# Fitting an antibody to the mixed surface of NblA

How can one binder satisfy a surface on which oily and charged side chains sit side by side? Nonpolar groups gain from being covered, whereas charged groups pay for losing their water unless they receive a polar partner. This was the problem posed by a largely helical site on the phycobilisome degradation protein NblA from Oscillatoria.

Target sequence: MISDIIKQVLQTGYLSVTTEQKLRLMFENCSTLEELDALSDLQEAILSGQVTRDLCVNAYERGSVAVE

Starting antibody Fv (VH and VL): VH: EVQLVESGGGLVQPGGSLRLSCAASGFTSSSFAMHWVRQAPGKGLEWVASIVATFGFTSYADSVKGRFTISADTSKNTAYLQMNSLRAEDTAVYYCARIIRVRFGGFGLTHRGFAYWGQGTLVTVSS VL: DIQMTQSPSSLSASVGDRVTITCRASQSIDDYLAWYQQKPGKAPKLLIYSADTLESGVPSRFSGSRSGTDFTLTISSLQPEDFATYYCQQYDSTPYTFGQGTKVEIK

Computed backbone of the complex, before any changes:
């Protein structure tokens, strides 16, 4: 479940590109209030510095083009 | 003061494109999702799209999937709706709206539905 | 997708009447049901959230209730400013869905 994934991220303090992409796909399929609440908690943890978000470097390297 | 202001509506031919903007002010950083809801003349309300701005996570109604793209610029507290391949049935007033979440004791949030709405911007798709 | 079936589609009433509007969800939405009032040319205005909680500044003649997946908006004594269209909406999960609306007209 999305909330279980976010709980693990909150415990480790690290949000990987792979985990963020998994969360994106789960949100796009169907998002519930529980899932939105968990995403809000994750956002607050990132803003406070409790969680470090990996900035999509690997996704850009695999298929990205320098684009304006 | 909490405010949502839509802009960018107008008259466009079928197959054309428009980009709507929704500028938000007076919101705290804890309010992180933005939604578009539309209303065809004389008709009911239809949810169109949502974005969780920090992550760029998006969701769309089936009626617009593949044609509309929601995006956000968090530095400007602004959401956008890019509307491509417009059809006559897309004619509507487009509102932006926010769901407000209030953390109230213990586990779980109290959610107030769409507590804030802009005044709407009219999109007319006609030959 | 969760379908919201609202009834009636319209009604005529006099000032002072008790008005009841119903909304049925096609599946459980817990209490995540809102009611909105909309006047011509204006954005919807939130009246009730969480099925039965009155939004701040909304007159106490408005109330909401739930029985399973059936939800009710009641106006205990209709006032002239209450002639409007009313919508229910589930916000439990995407796609968020609205009832068809109920137009309340002067008799």
């Amino acid at each position: 479940m999305i909330s279980d994934i976010i709980k693990q991220v909150l415990q480790t303090g690290y949000l990987s590109v792979t985990t963020e992409q998994k969360l994106r796909l789960m949100f796009e399929n169907c998002s519930t209030l529980e899932e939105l609440d968990a995403l809000s908690d994750l956002q607050e943890a990132i803003l406070s510095g409790q969680v470090t978000r990996d900035l999509c470097v690997n996704a850009y390297e695999r298929g990205s083009v320098a684009v304006e | 003061e909490v405010q949502l202001v839509e802009s960018g509506g107008g008259l466009v031919q079928p197959g054309g494109s428009l980009r709507l903007s929704c500028a938000a002010s007076g919101f705290t950083s804890s309010s992180f999702a933005m939604h578009w809801v539309r209303q065809a003349p004389g008709k009911g309300l239809e949810w169109v799209a949502s974005i969780v701005a920090t992550f760029g996570f998006t969701s769309y109604a089936d009626s617009v999937k593949g044609r509309f793209t929601i995006s956000a610029d968090t530095s400007k507290n602004t959401a956008y709706l890019q509307m491509n391949s417009l059809r006559a049935e897309d004619t509507a007033v487009y509102y932006c709206a926010r769901i407000i979440r209030v953390r109230f004791g213990g586990f779980g949030l109290t959610h107030r539905g769409f507590a804030y709405w802009g005044q709407g911007t009219l999109v007319t798709v006609s030959s | 997708d969760i379908q919201m079936t609202q009834s009636p589609s319209s009604l005529s009433a006099s000032v002072g009447d008790r008005v009841t509007i119903t909304c049925r969800a096609s599946q459980s939405i817990d209490d995540y049901l809102a009611w909105y009032q909309q006047k011509p040319g204006k954005a919807p205005k939130l009246l009730i959230y969480s099925a039965d909680t009155l939004e701040s500044g909304v007159p106490s003649r408005f109330s909401g209730s739930r029985s399973g997946t059936d939800f009710t908006l009641t106006i205990s004594s209709l006032q002239p400013e209450d002639f409007a269209t009313y919508y229910c909406q589930q916000y439990d999960s995407t796609p968020y869905t609205f009832g068809q609306g109920t137009k309340v007209e002067i008799k």

Every structure and binding outcome described here was computed, and none was measured. Binder residues carry H: for the heavy chain or L: for the light chain, and target residues have no prefix. Numbering runs sequentially along each chain and follows no antibody scheme.

At the start, CDR-H2 lay against a nonpolar patch that included L23, F27, L39, L42 and I46. CDR-H3 faced the acidic D37 and D41, and the light chain met the stretch from S31 to L33. A script chose the mutations, making each variant from the running best.

## 1. H:L109->S + L:S93->Q

H:L109 in CDR-H3 had rested against D37, and L:S93 in CDR-L3 against T32. Regarding the target, this variant was predicted to be a better binder than the starting design, and it became the running best.

H:S109 hydrogen-bonded to D37, while the longer L:Q93 reached C30 as well as T32. Elsewhere, H:R101 engaged D37 and H:F32 picked up L36. A hydroxyl plausibly suited a carboxylate better than leucine had, although the gain could not be divided between the mutations.

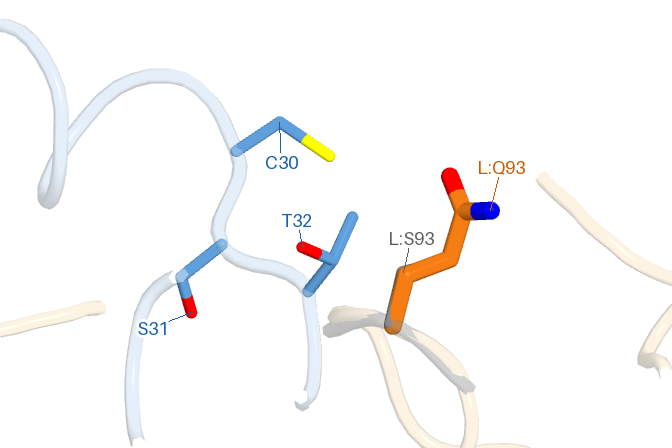
L:S93->Q beside C30, S31 and T32, with the old side chain gray, the new one orange and target residues blue. The close-ups each come from a single predicted structure, whose polar contacts are dashed; a bond that most other predictions lack is treated as absent in the text.

## 2. H:V52->M + H:T54->Y + H:T110->V + H:H111->I

In CDR-H2, H:V52 had touched F27, and H:T54 had hydrogen-bonded to Q43 and, through a backbone group, to R53. In CDR-H3, H:T110 had no lasting contact, while H:H111 touched L33 and hydrogen-bonded to D37. With these mutations, the binder appeared to bind more tightly in the prediction, and all four were carried forward.

H:M52 extended from F27 to L39 and S40, which H:F32 no longer touched. H:Y54 gave up the hydrogen bonds and lay across Q43, I46 and L47. H:I111 kept only L33, and H:V110 stayed clear of the target. Wider nonpolar coverage may have outweighed the lost hydrogen bonds, whose partners can often be satisfied by water instead.

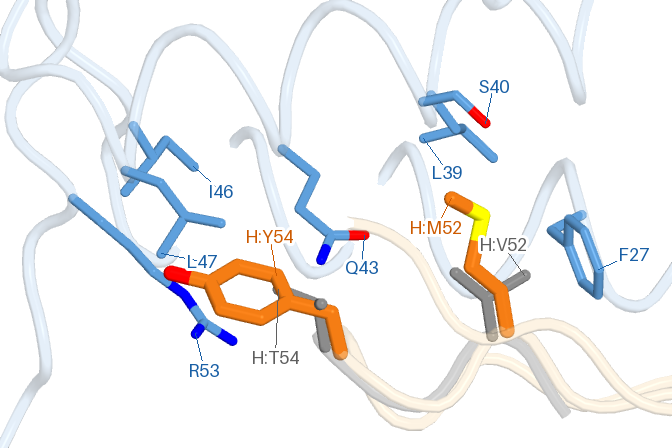
H:T54->Y and H:V52->M with F27, L39, S40, Q43, I46, L47 and R53.

## 3. H:S30->Q

H:S30 in CDR-H1 had made a backbone hydrogen bond with Q43. The binder bearing H:S30->Q was predicted to perform like the running best, which stayed in place.

H:Q30 only grazed Q43. The original bond therefore seemed to contribute little, and the longer side chain found nothing substantial to add.

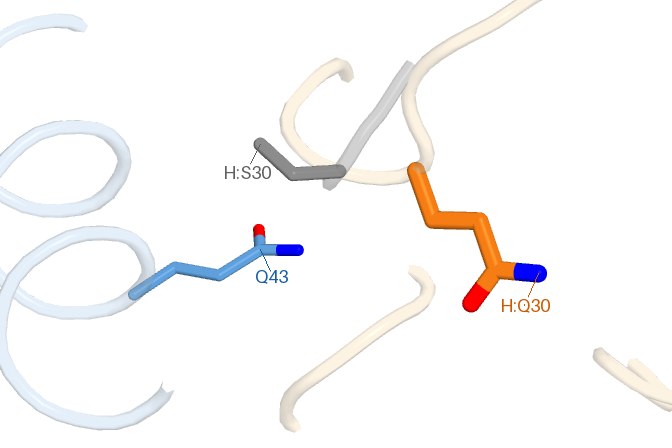
H:S30->Q near Q43, with the old binder superimposed on the new pose.

## 4. H:S31->F + H:F57->L

H:S31 in CDR-H1 had only brushed S40 and Q43, whereas H:F57 in CDR-H2 had nestled among E20, L23, R24, F27 and L39. The bottom line was much poorer predicted binding, and the pair was discarded.

H:F31 settled against S40 and Q43, and H:R101 gained a hydrogen bond to S40, but H:L57 failed to reach E20 and L23. Leucine probably filled less of the space than the flat phenyl ring had. A bulky ring beside polar residues could also have been costly, so neither mutation could be blamed alone.

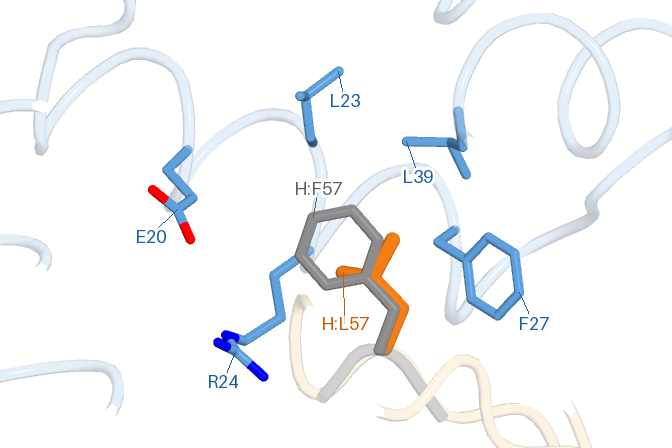
H:F57->L among E20, L23, R24, F27 and L39.

## 5. H:Y54->I + H:G56->T + H:F57->L + H:S59->N

All four positions lay in CDR-H2. H:Y54 had covered Q43, I46 and L47, H:G56 had a backbone hydrogen bond with R24, H:F57 occupied its site around L23 and F27, and H:S59 touched F27. Predicted binding after these mutations deteriorated sharply, and none was kept.

H:I54 lost I46, and H:L57 again lost E20 and L23. H:F55 traded L39 for L15 and E20, suggesting that the loop had shifted. New contacts did appear, including backbone hydrogen bonds from H:I54 to Q43 and R53, H:T56 against S64, and a hydrogen bond from H:N59 to the F27 backbone. They apparently could not make up for removing two aromatic rings, though replacing glycine may also have strained the loop.

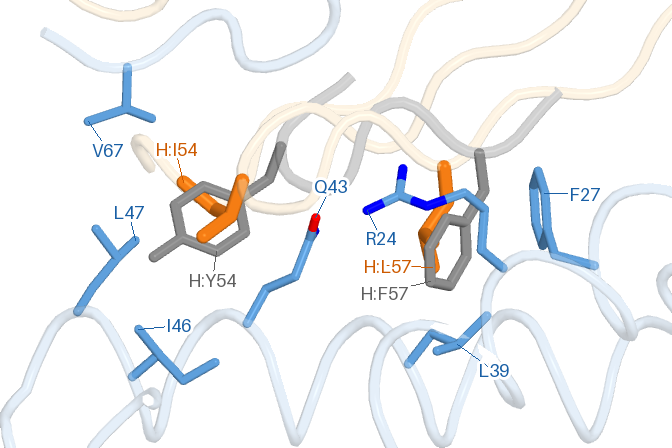
H:F57->L and H:Y54->I with R24, F27, L39, Q43, I46, L47 and V67.

## 6. L:D92->N

L:D92 in CDR-L3 had formed a main-chain hydrogen bond with the backbone of L33. Regarding the target, the L:D92->N variant was predicted to be about as good a binder as the running best, and it was not adopted.

L:N92 made the same bond, while H:F32 gained contact with S40 and H:I111 with D37. Because the bond used only backbone atoms, the side chain's charge probably mattered little.

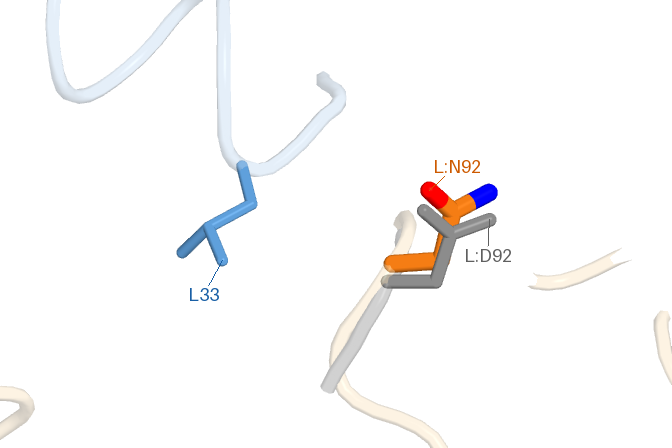
L:D92->N next to L33.

## 7. L:T94->P

L:T94, also in CDR-L3, had hydrogen-bonded to the backbone of S31, partly through its own main chain. With L:T94->P, the modelled binder appeared to bind less tightly, so threonine stayed.

L:P94 made only glancing contact with S31, and L:Q93 lost C30. Proline has neither a backbone NH nor a hydroxyl, and it restricts the shape of a loop. Either property could have undone the pairing with the target.

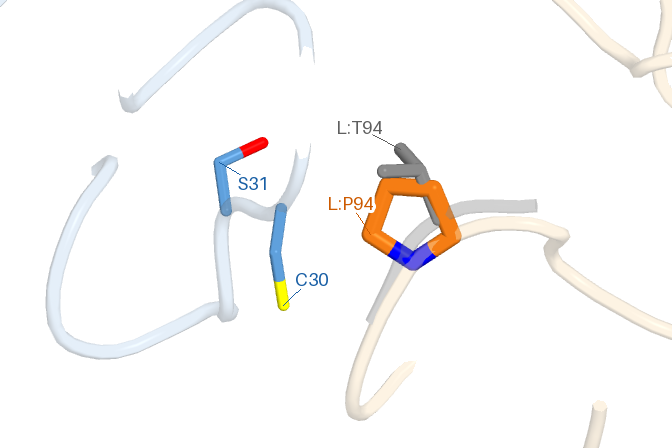
L:T94->P beside C30 and S31.

## 8. H:A33->L

H:A33 in CDR-H1 had made no persistent contact with the target. The binder bearing H:A33->L outperformed the running best in the prediction and replaced it.

H:L33 reached L36, and H:R101 gained a hydrogen bond to S40. The larger side chain likely filled a gap beside a nonpolar target residue, burying more surface without sacrificing an existing contact.

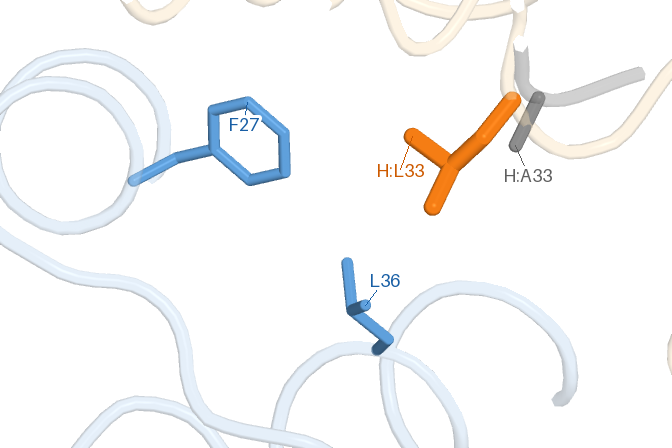
H:A33->L with F27 and L36.

## 9. H:S29->L

H:S29, in the same loop, likewise had no regular partner on the target. The bottom line on H:S29->L was improved predicted binding, and this variant became the running best.

H:L29 had no steady contact either, so the interface did not explain the gain. Antibodies commonly tuck a hydrophobic residue beneath CDR-H1 near this position, and support for the loop was one untested possibility.

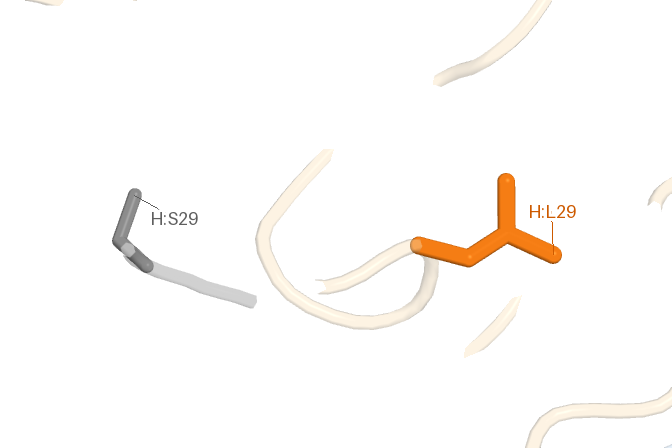
H:S29->L, with the old binder superimposed on the new pose and no target residue close enough to draw.

## 10. H:S31->H

H:S31 had been in only slight contact with Q43. Predicted binding after H:S31->H deteriorated, and serine was retained.

H:H31 merely skimmed Q43 and L47. Its neighbor H:F32 lost S40, although L:T94 gained a hydrogen bond to S31 of the target. The ring may have disturbed CDR-H1 while offering little in return, which would also fit the result with phenylalanine in variant 4.

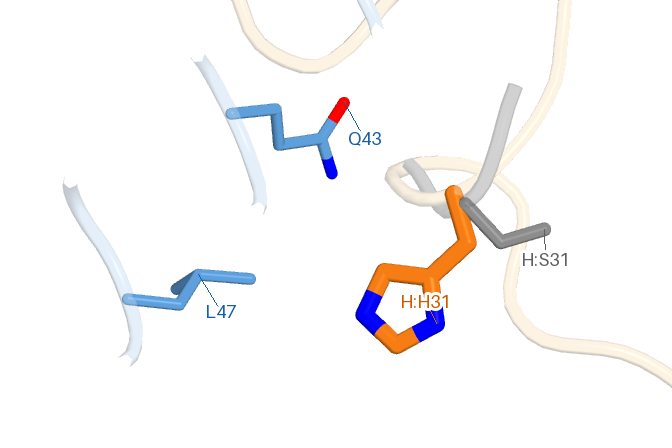
H:S31->H near Q43 and L47.

## 11. L:Y32->I

L:Y32 in CDR-L1 had leaned on L33 of the target. Regarding the target, the L:Y32->I variant was expected to be as good a binder as the running best, which was left unchanged.

L:I32 preserved the contact. An aromatic ring thus seemed unnecessary here, perhaps because L:Y91 and H:I111 also covered L33.

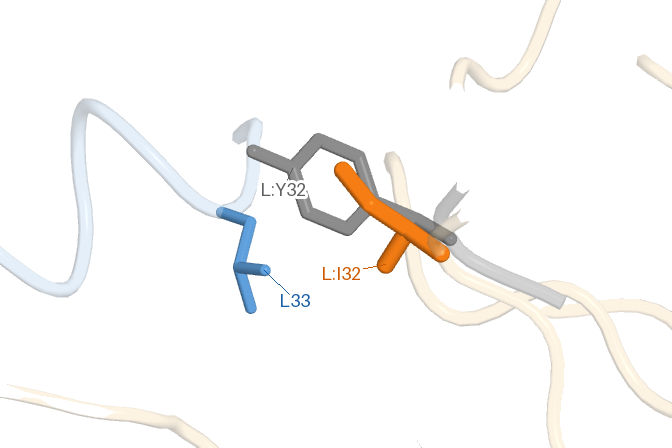
L:Y32->I against L33.

## 12. H:M52->V + H:Y54->T

These mutations restored two starting residues in CDR-H2, where H:M52 had touched F27 and L39, and H:Y54 had spanned Q43, I46 and L47. With this pair, the binder appeared to bind far less tightly in the computation, and the reversal was dropped.

H:V52 reached only F27. H:T54 regained its hydrogen bond to Q43 but left I46 and L47 behind, and H:S31 added a backbone bond to Q43. This supported the inference from variant 2 that nonpolar coverage was worth more here than hydrogen bonding. It showed that the pair mattered without separating its members.

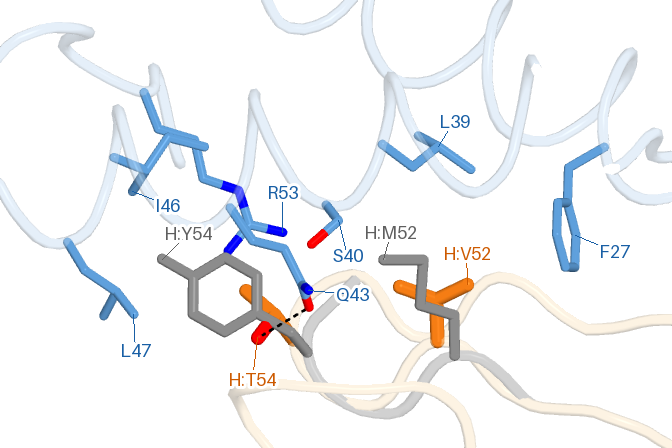
H:Y54->T and H:M52->V with F27, L39, S40, Q43, I46, L47 and R53.

## 13. L:Y32->E

L:Y32, still resting on L33, was now exchanged for an acidic residue. The binder bearing L:Y32->E was predicted to perform like the running best, so tyrosine remained.

L:E32 also touched L33, presumably with its methylene groups while the carboxylate stayed in water. Aromatic, aliphatic and charged residues had all served about equally, suggesting a permissive position at the rim.

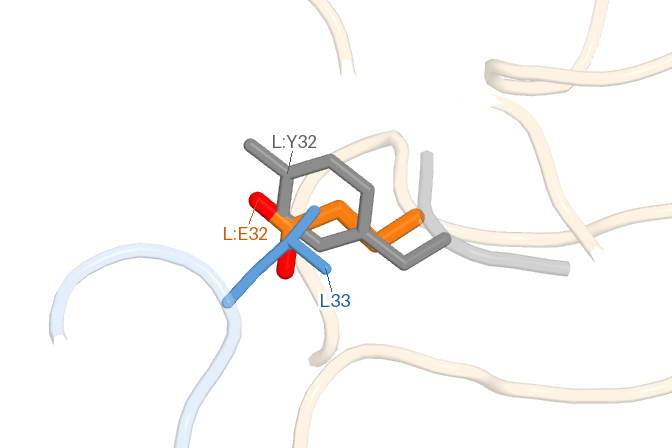
L:Y32->E against L33.

## 14. H:F57->W

H:F57 had been surrounded by E20, L23, R24, F27 and L39. The bottom line on H:F57->W was poorer computed binding, and phenylalanine was kept.

H:W57 held these contacts except for E20, but H:F55 and H:G56 both lost their backbone hydrogen bonds with R24. The larger indole probably pushed the loop out of position. Taken with the leucine variants, which carried other mutations too, this suggested a site sized for phenylalanine.

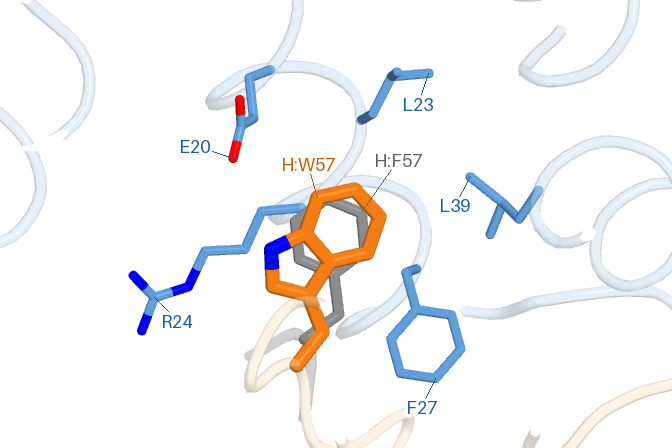
H:F57->W among E20, L23, R24, F27 and L39.

## 15. H:M52->V + H:Y54->S + H:R101->A + H:S109->L

H:M52 and H:Y54 had covered F27, L39, Q43, I46 and L47 between them. In CDR-H3, H:R101 had formed salt bridges with D37, D41 and E44 and a hydrogen bond to S40, while H:S109 hydrogen-bonded to D37. Predicted binding after these mutations deteriorated greatly, and the running best stood.

H:V52 lost L39, and H:S54 lost I46 and L47 while gaining a backbone bond with R53. H:A101 no longer engaged the target, and H:L33 lost contact with F27. H:L109 lay against L36 and D37, with a backbone bond to the latter, and H:R103 picked up a salt bridge to D37. Both nonpolar coverage and charge pairing had diminished. However, shrinking H:M52 and H:Y54 had already been very costly in variant 12, so the arginine's own share remained uncertain.

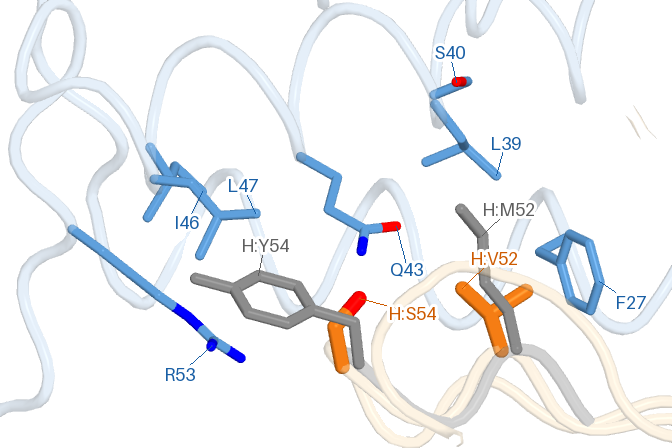
H:Y54->S and H:M52->V with F27, L39, S40, Q43, I46, L47 and R53.

## The resulting design

The best design overall was variant 9, which carried H:S29->L + H:A33->L + H:V52->M + H:T54->Y + H:L109->S + H:T110->V + H:H111->I + L:S93->Q. It was predicted to bind far better than the starting antibody, with a confidently modelled interface.

Final sequences: VH: EVQLVESGGGLVQPGGSLRLSCAASGFTLSSFLMHWVRQAPGKGLEWVASIMAYFGFTSYADSVKGRFTISADTSKNTAYLQMNSLRAEDTAVYYCARIIRVRFGGFGSVIRGFAYWGQGTLVTVSS VL: DIQMTQSPSSLSASVGDRVTITCRASQSIDDYLAWYQQKPGKAPKLLIYSADTLESGVPSRFSGSRSGTDFTLTISSLQPEDFATYYCQQYDQTPYTFGQGTKVEIK

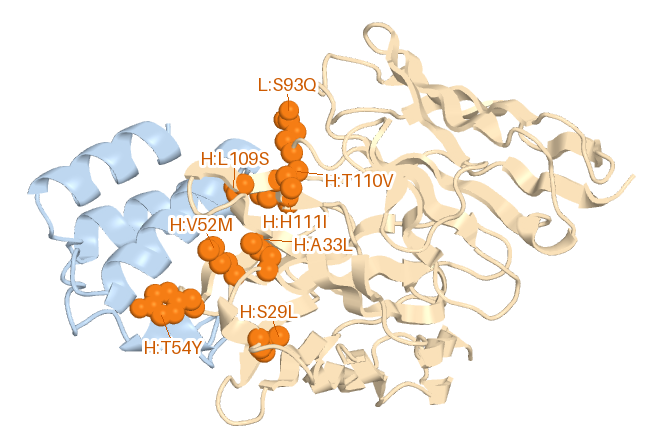
The whole final complex, with the target pale blue, the binder pale orange and side chains that differ from the start as orange spheres.

## What the target asked of a binder

The predictions favored broad, well-fitted coverage of the nonpolar patch. That meant phenylalanine at H:57 against L23, F27 and L39, a long methionine at H:52 paired with tyrosine at H:54 to cover L39, I46 and L47, and leucine at H:33 against F27 and L36. H:F55 covered L42 and I46 but was never varied. Leucine at H:29 was also favored, for no reason visible in the contacts.

Opposite D37, D41 and E44, the favored designs offered positive charges and hydrogen-bond donors through H:R101, H:R103 and H:S109, although none was tested alone. Backbone hydrogen bonds joined CDR-H2 to R24 and CDR-L3 to S31 and L33. H:30, L:32 and L:92 tolerated the substitutions tried.

The predictions argued against shrinking H:52 and H:54 together, against tryptophan and probably leucine at H:57, against bulky rings at H:31, and against proline at L:94. Overall, they favored side chains that filled the nonpolar site while leaving the loops' backbone bonds with R24 and S31 intact.